The target is a pyridoxamine 5'-phosphate oxidase family protein from a Chloroflexota bacterium.

Target sequence: MIVLTDEMRRAIADALDDGCPVISSSVDGEGQPSMSFYGSTQVHSDDQLAIWVRNPAGDILRRIAANPRIAFLYRNPAQRQMWQFHGRARVVDDAETRTAIYDGSHKAERDRDPERLGVAVVVDLDRVLERGAVLMER

Starting minibinder sequence: GFEEFMERLRGASDDEKERLMLRFIRENDPDKVEALMDGVEKDDSDISAKVAAALFDAMDRKAAAQ

Co-folded model of the target and the binder:
């Protein structure tokens, strides 16, 4: 059972301001991994993360369409925090969910997409690692 | 300048982007490296694991100096 803790929720919510941006890793149809920082990374529910992808033609969207498996890494060495979040990404296009994810994104991310041209992505978590060990799993 | 460098990254192949970023990280002080990280994030740029590790290392050194 996965239930994101209050500590994780606060850490993720503060990540960009703390200089600890969350980085994603996703793979293309040939299995080639790529990485990118997403300042919009947020807790969406007890067992989901979400991001706002500001570029609707972004390569991450092609990658998750080919292979939905994705990982997120959060680290804050000063607090001795290091988590990986493993899950399956999916684009969501309903207005209510898009609005929730956009509004839940850091102000800097919203300021970079004031017209809301981006894409909401929900990540259904399968596993959370703490410093390399499985802490929670579905 | 910095914005010109970011434009060069936007137009580069994946291999060239990696090379340019690693060199930038090696040759610049932590404040400029942080600006690179912010620009990568702003552009939703894909980076290699090698570049990501270099950015994390630079940010760790900056934090330790504070």
């Amino acid at each position: 059972m996965i239930v994101l803790t209050d500590e994780m929720r606060r850490a993720i919510a503060d990540a960009l301001d703390d200089g600890c941006p969350v980085i994603s890793s996703s793979v293309d149809g040939e299995g080639q991994p790529s990485m990118s920082f997403y300042g919009s990374t947020q807790v969406h529910s007890d067992d989901q993360l979400a991001i706002w992808v500001r570029n609707p033609a972004g390569d991450i969207l092609r990658r998750i369409a080919a292979n939905p498996r994705i990982a997120f890494l959060y680290r804050n060495p000063a607090q001795r925090q290091m988590w990986q979040f493993h899950g399956r990404a999916r684009v969501v296009d309903d207005a209510e969910t898009r609005t929730a994810i956009y509004d839940g994104s850091h102000k800097a991310e919203r300021d970079r997409d004031p017209e809301r041209l981006g894409v909401a992505v929900v990540v259904d978590l399968d596993r959370v690692l703490e410093r390399g060990a499985v802490l929670m799993e579905r | 300048g910095f914005e010109e460098f970011m434009e060069r990254l936007r137009g580069a192949s994946d291999d060239e982007k990696e090379r340019l970023m690693l060199r930038f990280i090696r040759e610049n002080d932590p404040d400029k490296v942080e600006a690179l990280m912010d620009g990568v994030e702003k552009d939703d740029s894909d980076i290699s694991a090698k570049v990501a590790a270099a950015l994390f290392d630079a940010m760790d050194r900056k934090a330790a100096a504070q």

All structures and binding effects described here come from computation, and none has been measured.

The first round makes the mutation D46Y in the binder's loop between helices 3 and 4. D46 rests against target S34 and forms a salt bridge with target R63, close to the like-charged D59. The mutation is expected to weaken the complex, so the starting design remains the parent, the best design so far. The variant cannot be placed reliably on the target, but losing the salt bridge is a plausible cost.

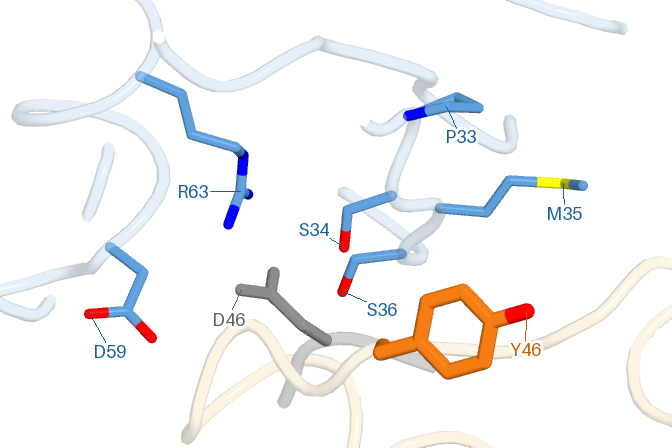
D46Y beside target S34, D59 and R63, with the old side chain in gray, the new one in orange and target residues in blue. These views use one predicted model apiece and draw its polar contacts as dashes; the text goes by what most predictions agree on, which may be fewer bonds.

Round two tries E41A/K42D in binder helix 3. E41 touches target F37, hydrogen-bonds to the G39 backbone and pairs with R112, near the acidic E109. K42 lies against R112, and both binder residues hydrogen-bond through their backbones to target R54. Carrying these mutations, the modelled complex appears less stable than the parent's. No dependable structure emerges, and the two effects cannot be separated.

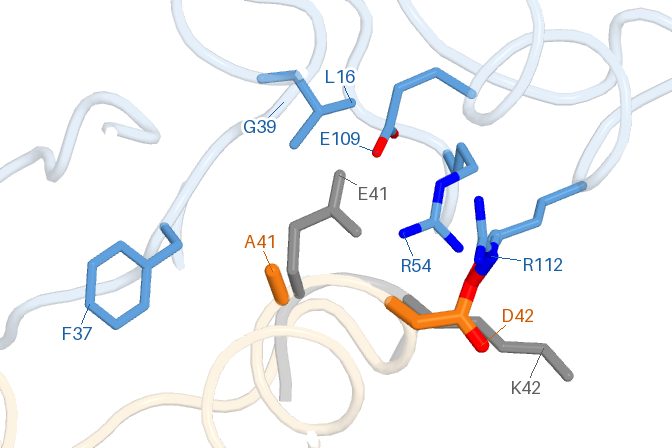
E41A/K42D with target F37, G39, R54, E109 and R112.

Round three tests D44Q in the binder loop, where D44 forms a salt bridge with target R54. Modelling suggests that the binder gains a great deal of affinity, and this variant becomes the parent. Q44 lies against target Y38 and R54 and hydrogen-bonds to E109 and to the backbones of W52 and R54. The extra methylene probably lets its polar end reach groups that aspartate cannot.

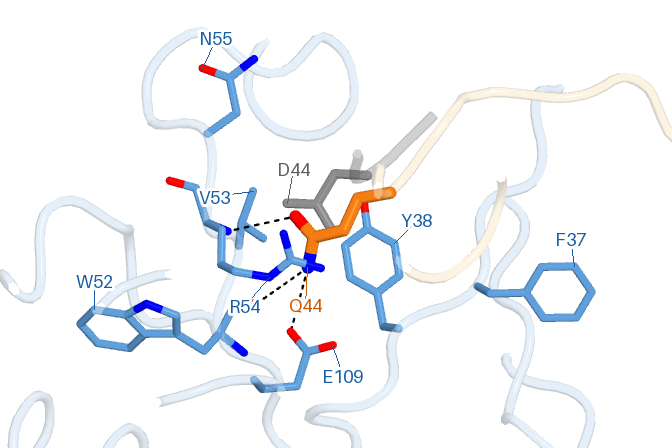
D44Q among target Y38, W52, R54 and E109.

Round four combines E41V/Q44E. In the parent, E41 touches target L16 and F37 and pairs with R112 near E109, while Q44 makes the contacts just described. The pair is expected to strengthen the complex and is carried forward. V41 meets target P21 and F37, and its backbone bonds to R54. E44 still lies against Y38 and R54, bonds to the backbones of R54 and N55, and restores the R54 salt bridge, though it sits near E109. A nonpolar residue may suit the patch around F37, and glutamate may combine reach with charge, but neither mutation is tested alone.

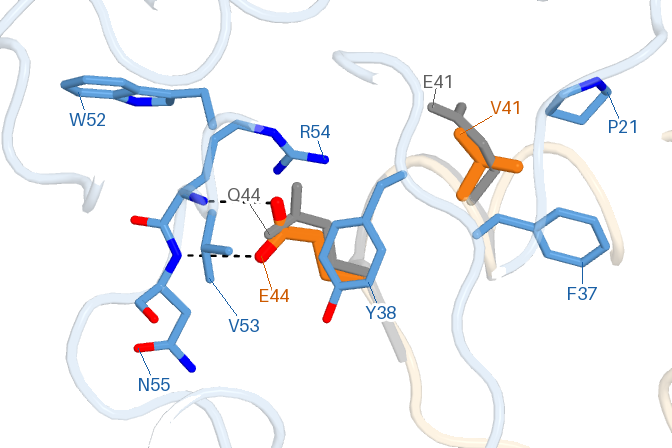
E41V/Q44E with target P21, F37, Y38, R54 and N55.

Round five makes I47F in the binder loop. I47 rests on target M35, and their backbones are hydrogen-bonded. With this mutation, the computed complex appears less stable than the parent's. F47 keeps those interactions and also touches target I23, S36 and F37, while binder F56 loses contact with F37. The larger ring may compete with F56 for space, a reminder that added contacts need not mean a better fit.

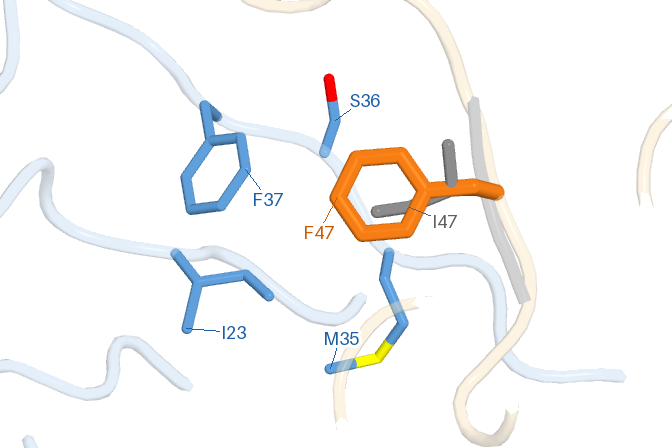
I47F beside target I23, M35, S36 and F37.

Round six tries I47F/A49G, changing both I47 on target M35 and A49, a residue of binder helix 4 that only grazes M35. Modelling suggests a large loss of affinity. F47 sits as before, F56 again leaves target F37, and G49 still grazes M35. Because I47F alone costs less, glycine seems to add harm, perhaps by loosening the helix.

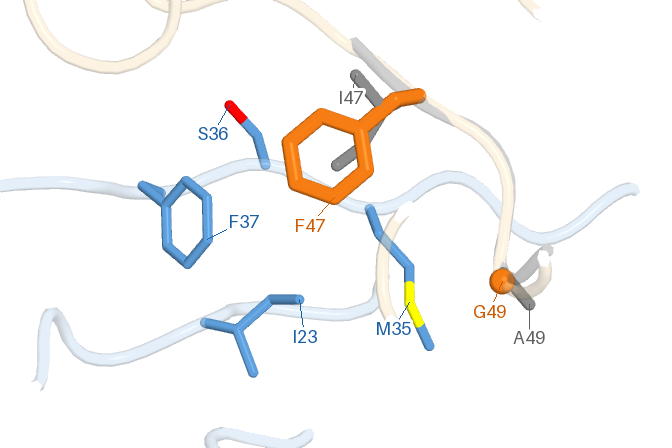
I47F/A49G with target I23, M35, S36 and F37.

Round seven tests V41R/I47S. The V41 side chain touches target P21 and F37, and I47 covers target M35. These mutations are expected to weaken the complex greatly. The variant's position is too uncertain to assign contacts. Both changes put polar groups where nonpolar ones met the target, so either could be responsible.

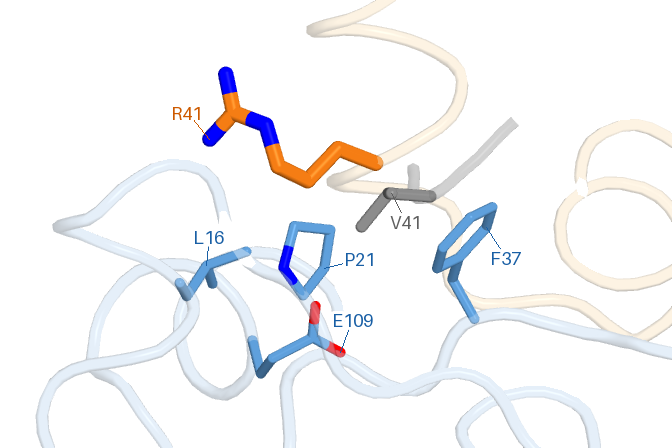
V41R, overlaid on the parent's pose, near target L16, P21, F37 and E109.

Round eight makes K42L/I47V. K42 lies against the like-charged target R112, and I47 is on M35. Carrying this pair, the predicted complex appears far less stable than the parent's. L42 keeps the R112 contact and the backbone bond to R54, and V47 touches M35 and F37, but binder S45 loses its backbone hydrogen bond to target S36. The loop may have shifted, although the contacts do not readily explain so large a loss.

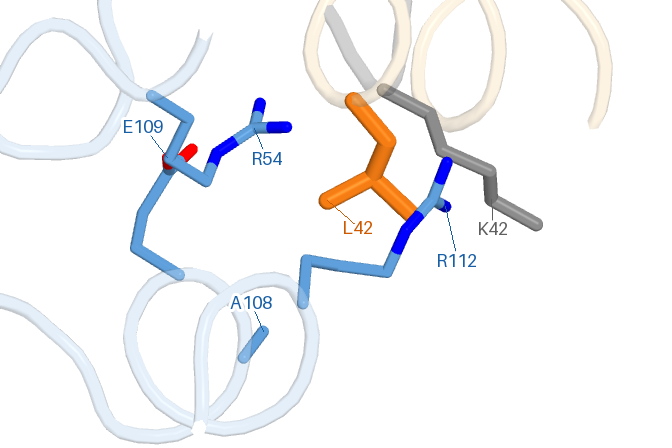
K42L beside target R54, A108, E109 and R112.

Round nine introduces F56Q in binder helix 4, where the ring sits against target I23, F37 and R75. Modelling suggests that affinity falls sharply. Q56 only brushes I23, L73 and R75. A flexible amide is probably a poor substitute for a broad aromatic face on these target strands.

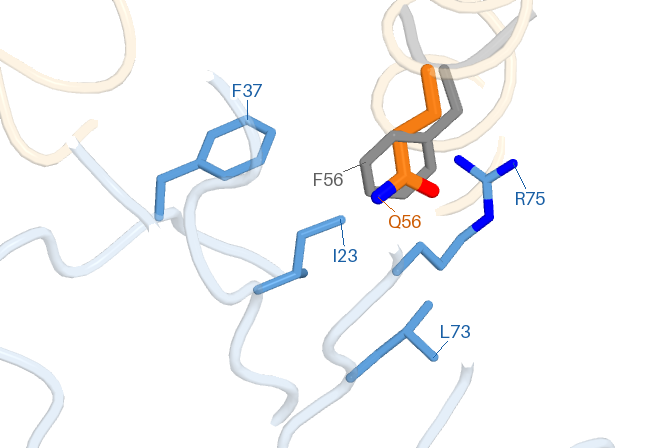
F56Q with target I23, F37, L73 and R75.

Round ten tries D60E, lengthening a residue of binder helix 4 that forms a salt bridge with target R75. The mutation is expected to weaken the complex. E60 keeps the bridge and adds contact with target P77, so the contacts offer no clear cause. One possibility is that the longer side chain gives up more freedom to make the same pairing.

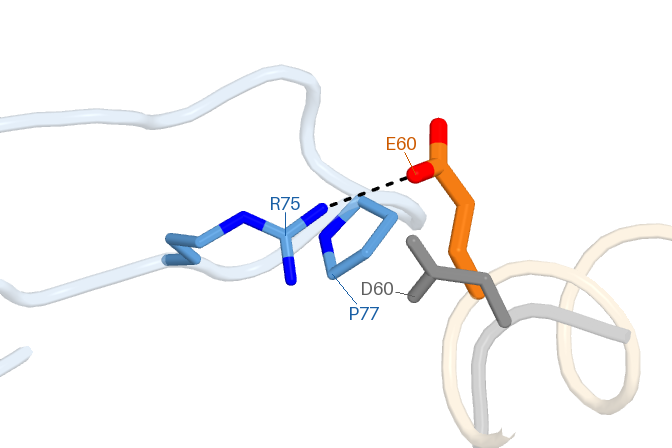
D60E beside target R75 and P77.

Round eleven tests E44F in the binder loop. E44 touches target Y38, pairs with R54 and bonds to the backbone of R54 and N55. With this mutation, the modelled complex appears much less stable than the parent's. No trustworthy placement is obtained, but phenylalanine can supply neither the charge nor the side-chain hydrogen bonds that this site seems to favor.

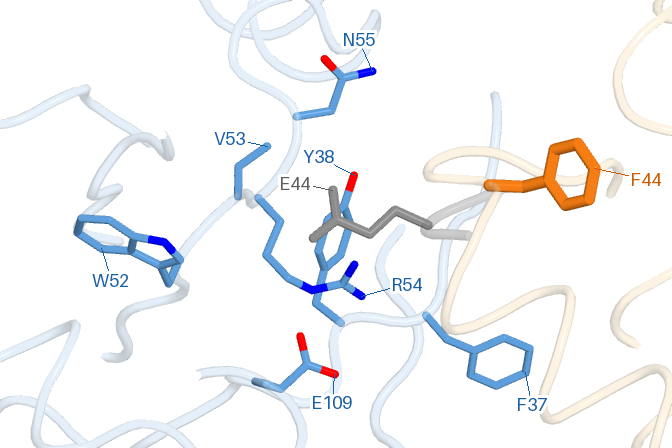
E44F, overlaid on the parent's pose, among target Y38, W52, R54, N55 and E109.

Round twelve makes D14F/V41L, still on the parent from round four. D14, in binder helix 2, has no consistent contact with the target, while V41 touches target P21 and F37. Modelling suggests that the binder gains affinity, and the variant becomes the parent. F14 reaches target S34, to which binder D46 now hydrogen-bonds, and L41 adds target L16 to the contacts valine made. Leucine may fill the nonpolar patch better and the ring may extend the interface, but their separate contributions are unknown.

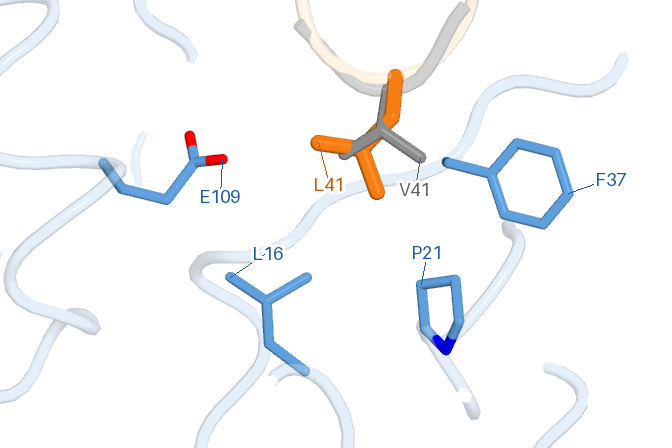
V41L with target L16, P21, F37 and E109.

Round thirteen tries D60N at the binder's salt bridge with target R75. This mutation is expected to weaken the complex. N60 hydrogen-bonds to R75 but lacks the opposing charge. Taken with D60E, the result suggests that both the charge and the short length of aspartate matter here.

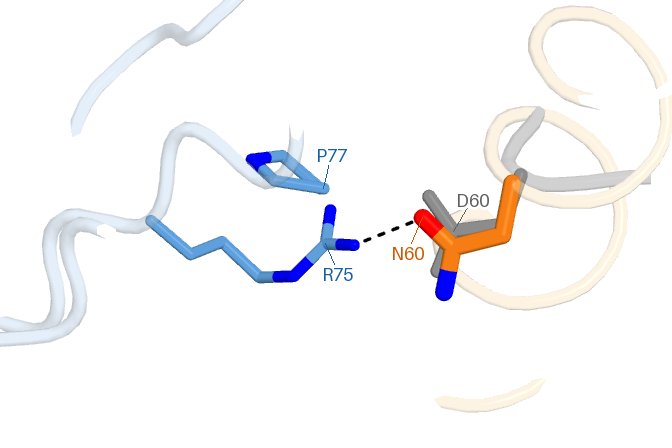
D60N beside target R75 and P77.

Round fourteen combines K42Q/D46Q. K42 lies against target R112, while D46 hydrogen-bonds to target S34 and S36 and pairs with R63 near D59. Carrying both glutamines, the computed complex appears less stable than the parent's. Q42 stays against R112, and Q46 bonds to S34 and touches D59 and R63, while binder L41 loses target L16. Giving up the salt bridge and the S36 bond may outweigh relief from like charges, though K42Q could share the cost.

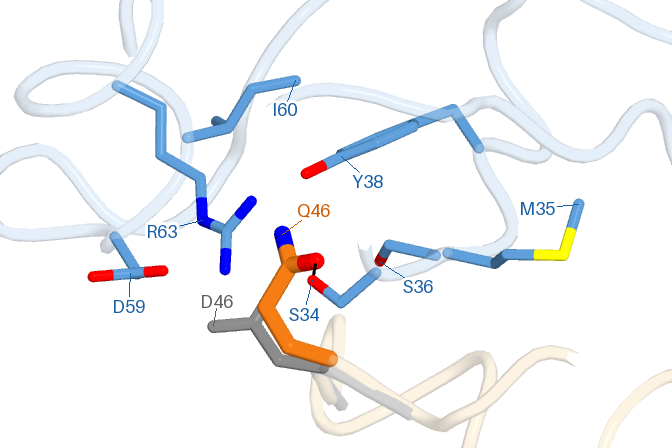
D46Q among target S34, S36, D59 and R63.

Round fifteen tests K42E/F56Q, changing the lysine beside target R112 and the ring on target I23, F37 and R75. Modelling suggests that the binder loses affinity. E42 touches R112 without forming a salt bridge, and Q56 touches F37 and hydrogen-bonds to R75. The missing ring is again a likely cause. The drop is milder than for F56Q alone, but the parent also differs, so K42E cannot be credited.

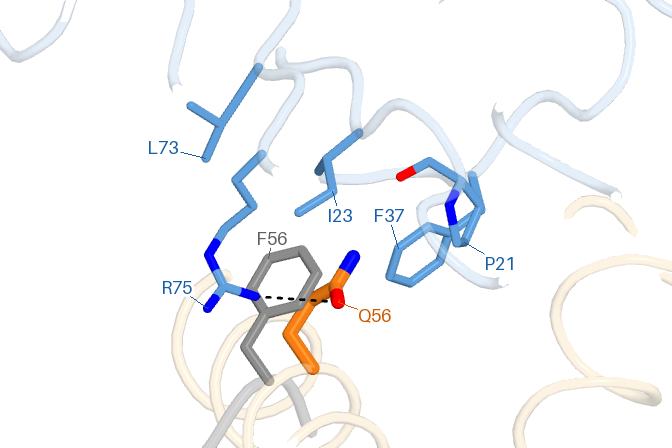
F56Q with target P21, I23, F37, L73 and R75.

Round sixteen makes A52G in binder helix 4, where alanine lightly contacts target I23 and M35. The mutation is expected to weaken the complex, and the parent is kept. G52 has no lasting contact with the target. Removing the methyl group may leave a small gap or make the helix less stable.

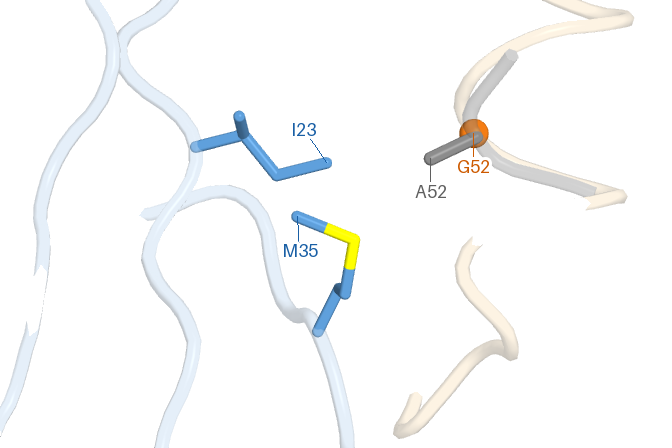
A52G beside target I23 and M35.

The best design in the series is the one from round twelve. It differs from the start by D14F/E41L/D44E and is predicted to bind far better, with a confidently modelled interface.

Final sequence: GFEEFMERLRGASFDEKERLMLRFIRENDPDKVEALMDGVLKDESDISAKVAAALFDAMDRKAAAQ

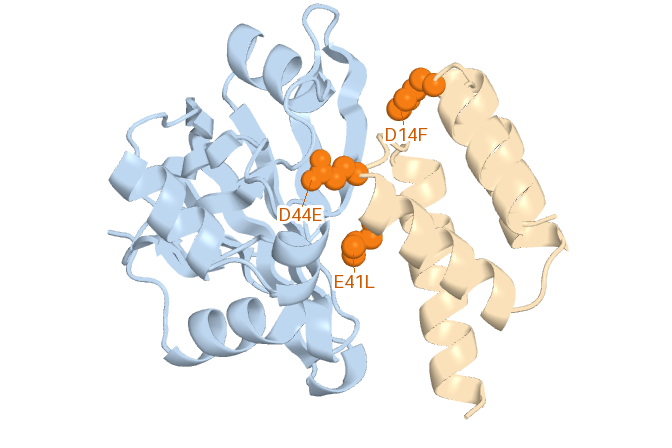
The whole final complex, with the target in pale blue, the binder in pale orange and the side chains changed by D14F/E41L/D44E as orange spheres.

Against this target, the predictions favor well-fitted nonpolar side chains over the surface around F37. Binder M37, V40, L41 and F56 all touch that ring, with L41 extending to target L16 and P21, and F56 to I23 and R75. Binder position 47 pairs its backbone with target M35 and does best with isoleucine among the variants tried. F14 on target S34 belongs to the favored design, although its benefit is seen only together with L41.

Around this core, the predictions favor acidic binder residues of suitable length facing the target's arginines: E44 at R54, D46 at R63 and D60 at R75. Reach seems especially important at position 44, where even neutral glutamine far outranks aspartate, whereas position 60 prefers the shorter acid. Binder K42 sits near target R112, yet no variant replacing it improves, though each also carries another mutation. The predictions advise against aromatic rings at binder positions 44, 46 and 47, glutamine in place of F56, and glycine at positions 49 and 52 in helix 4.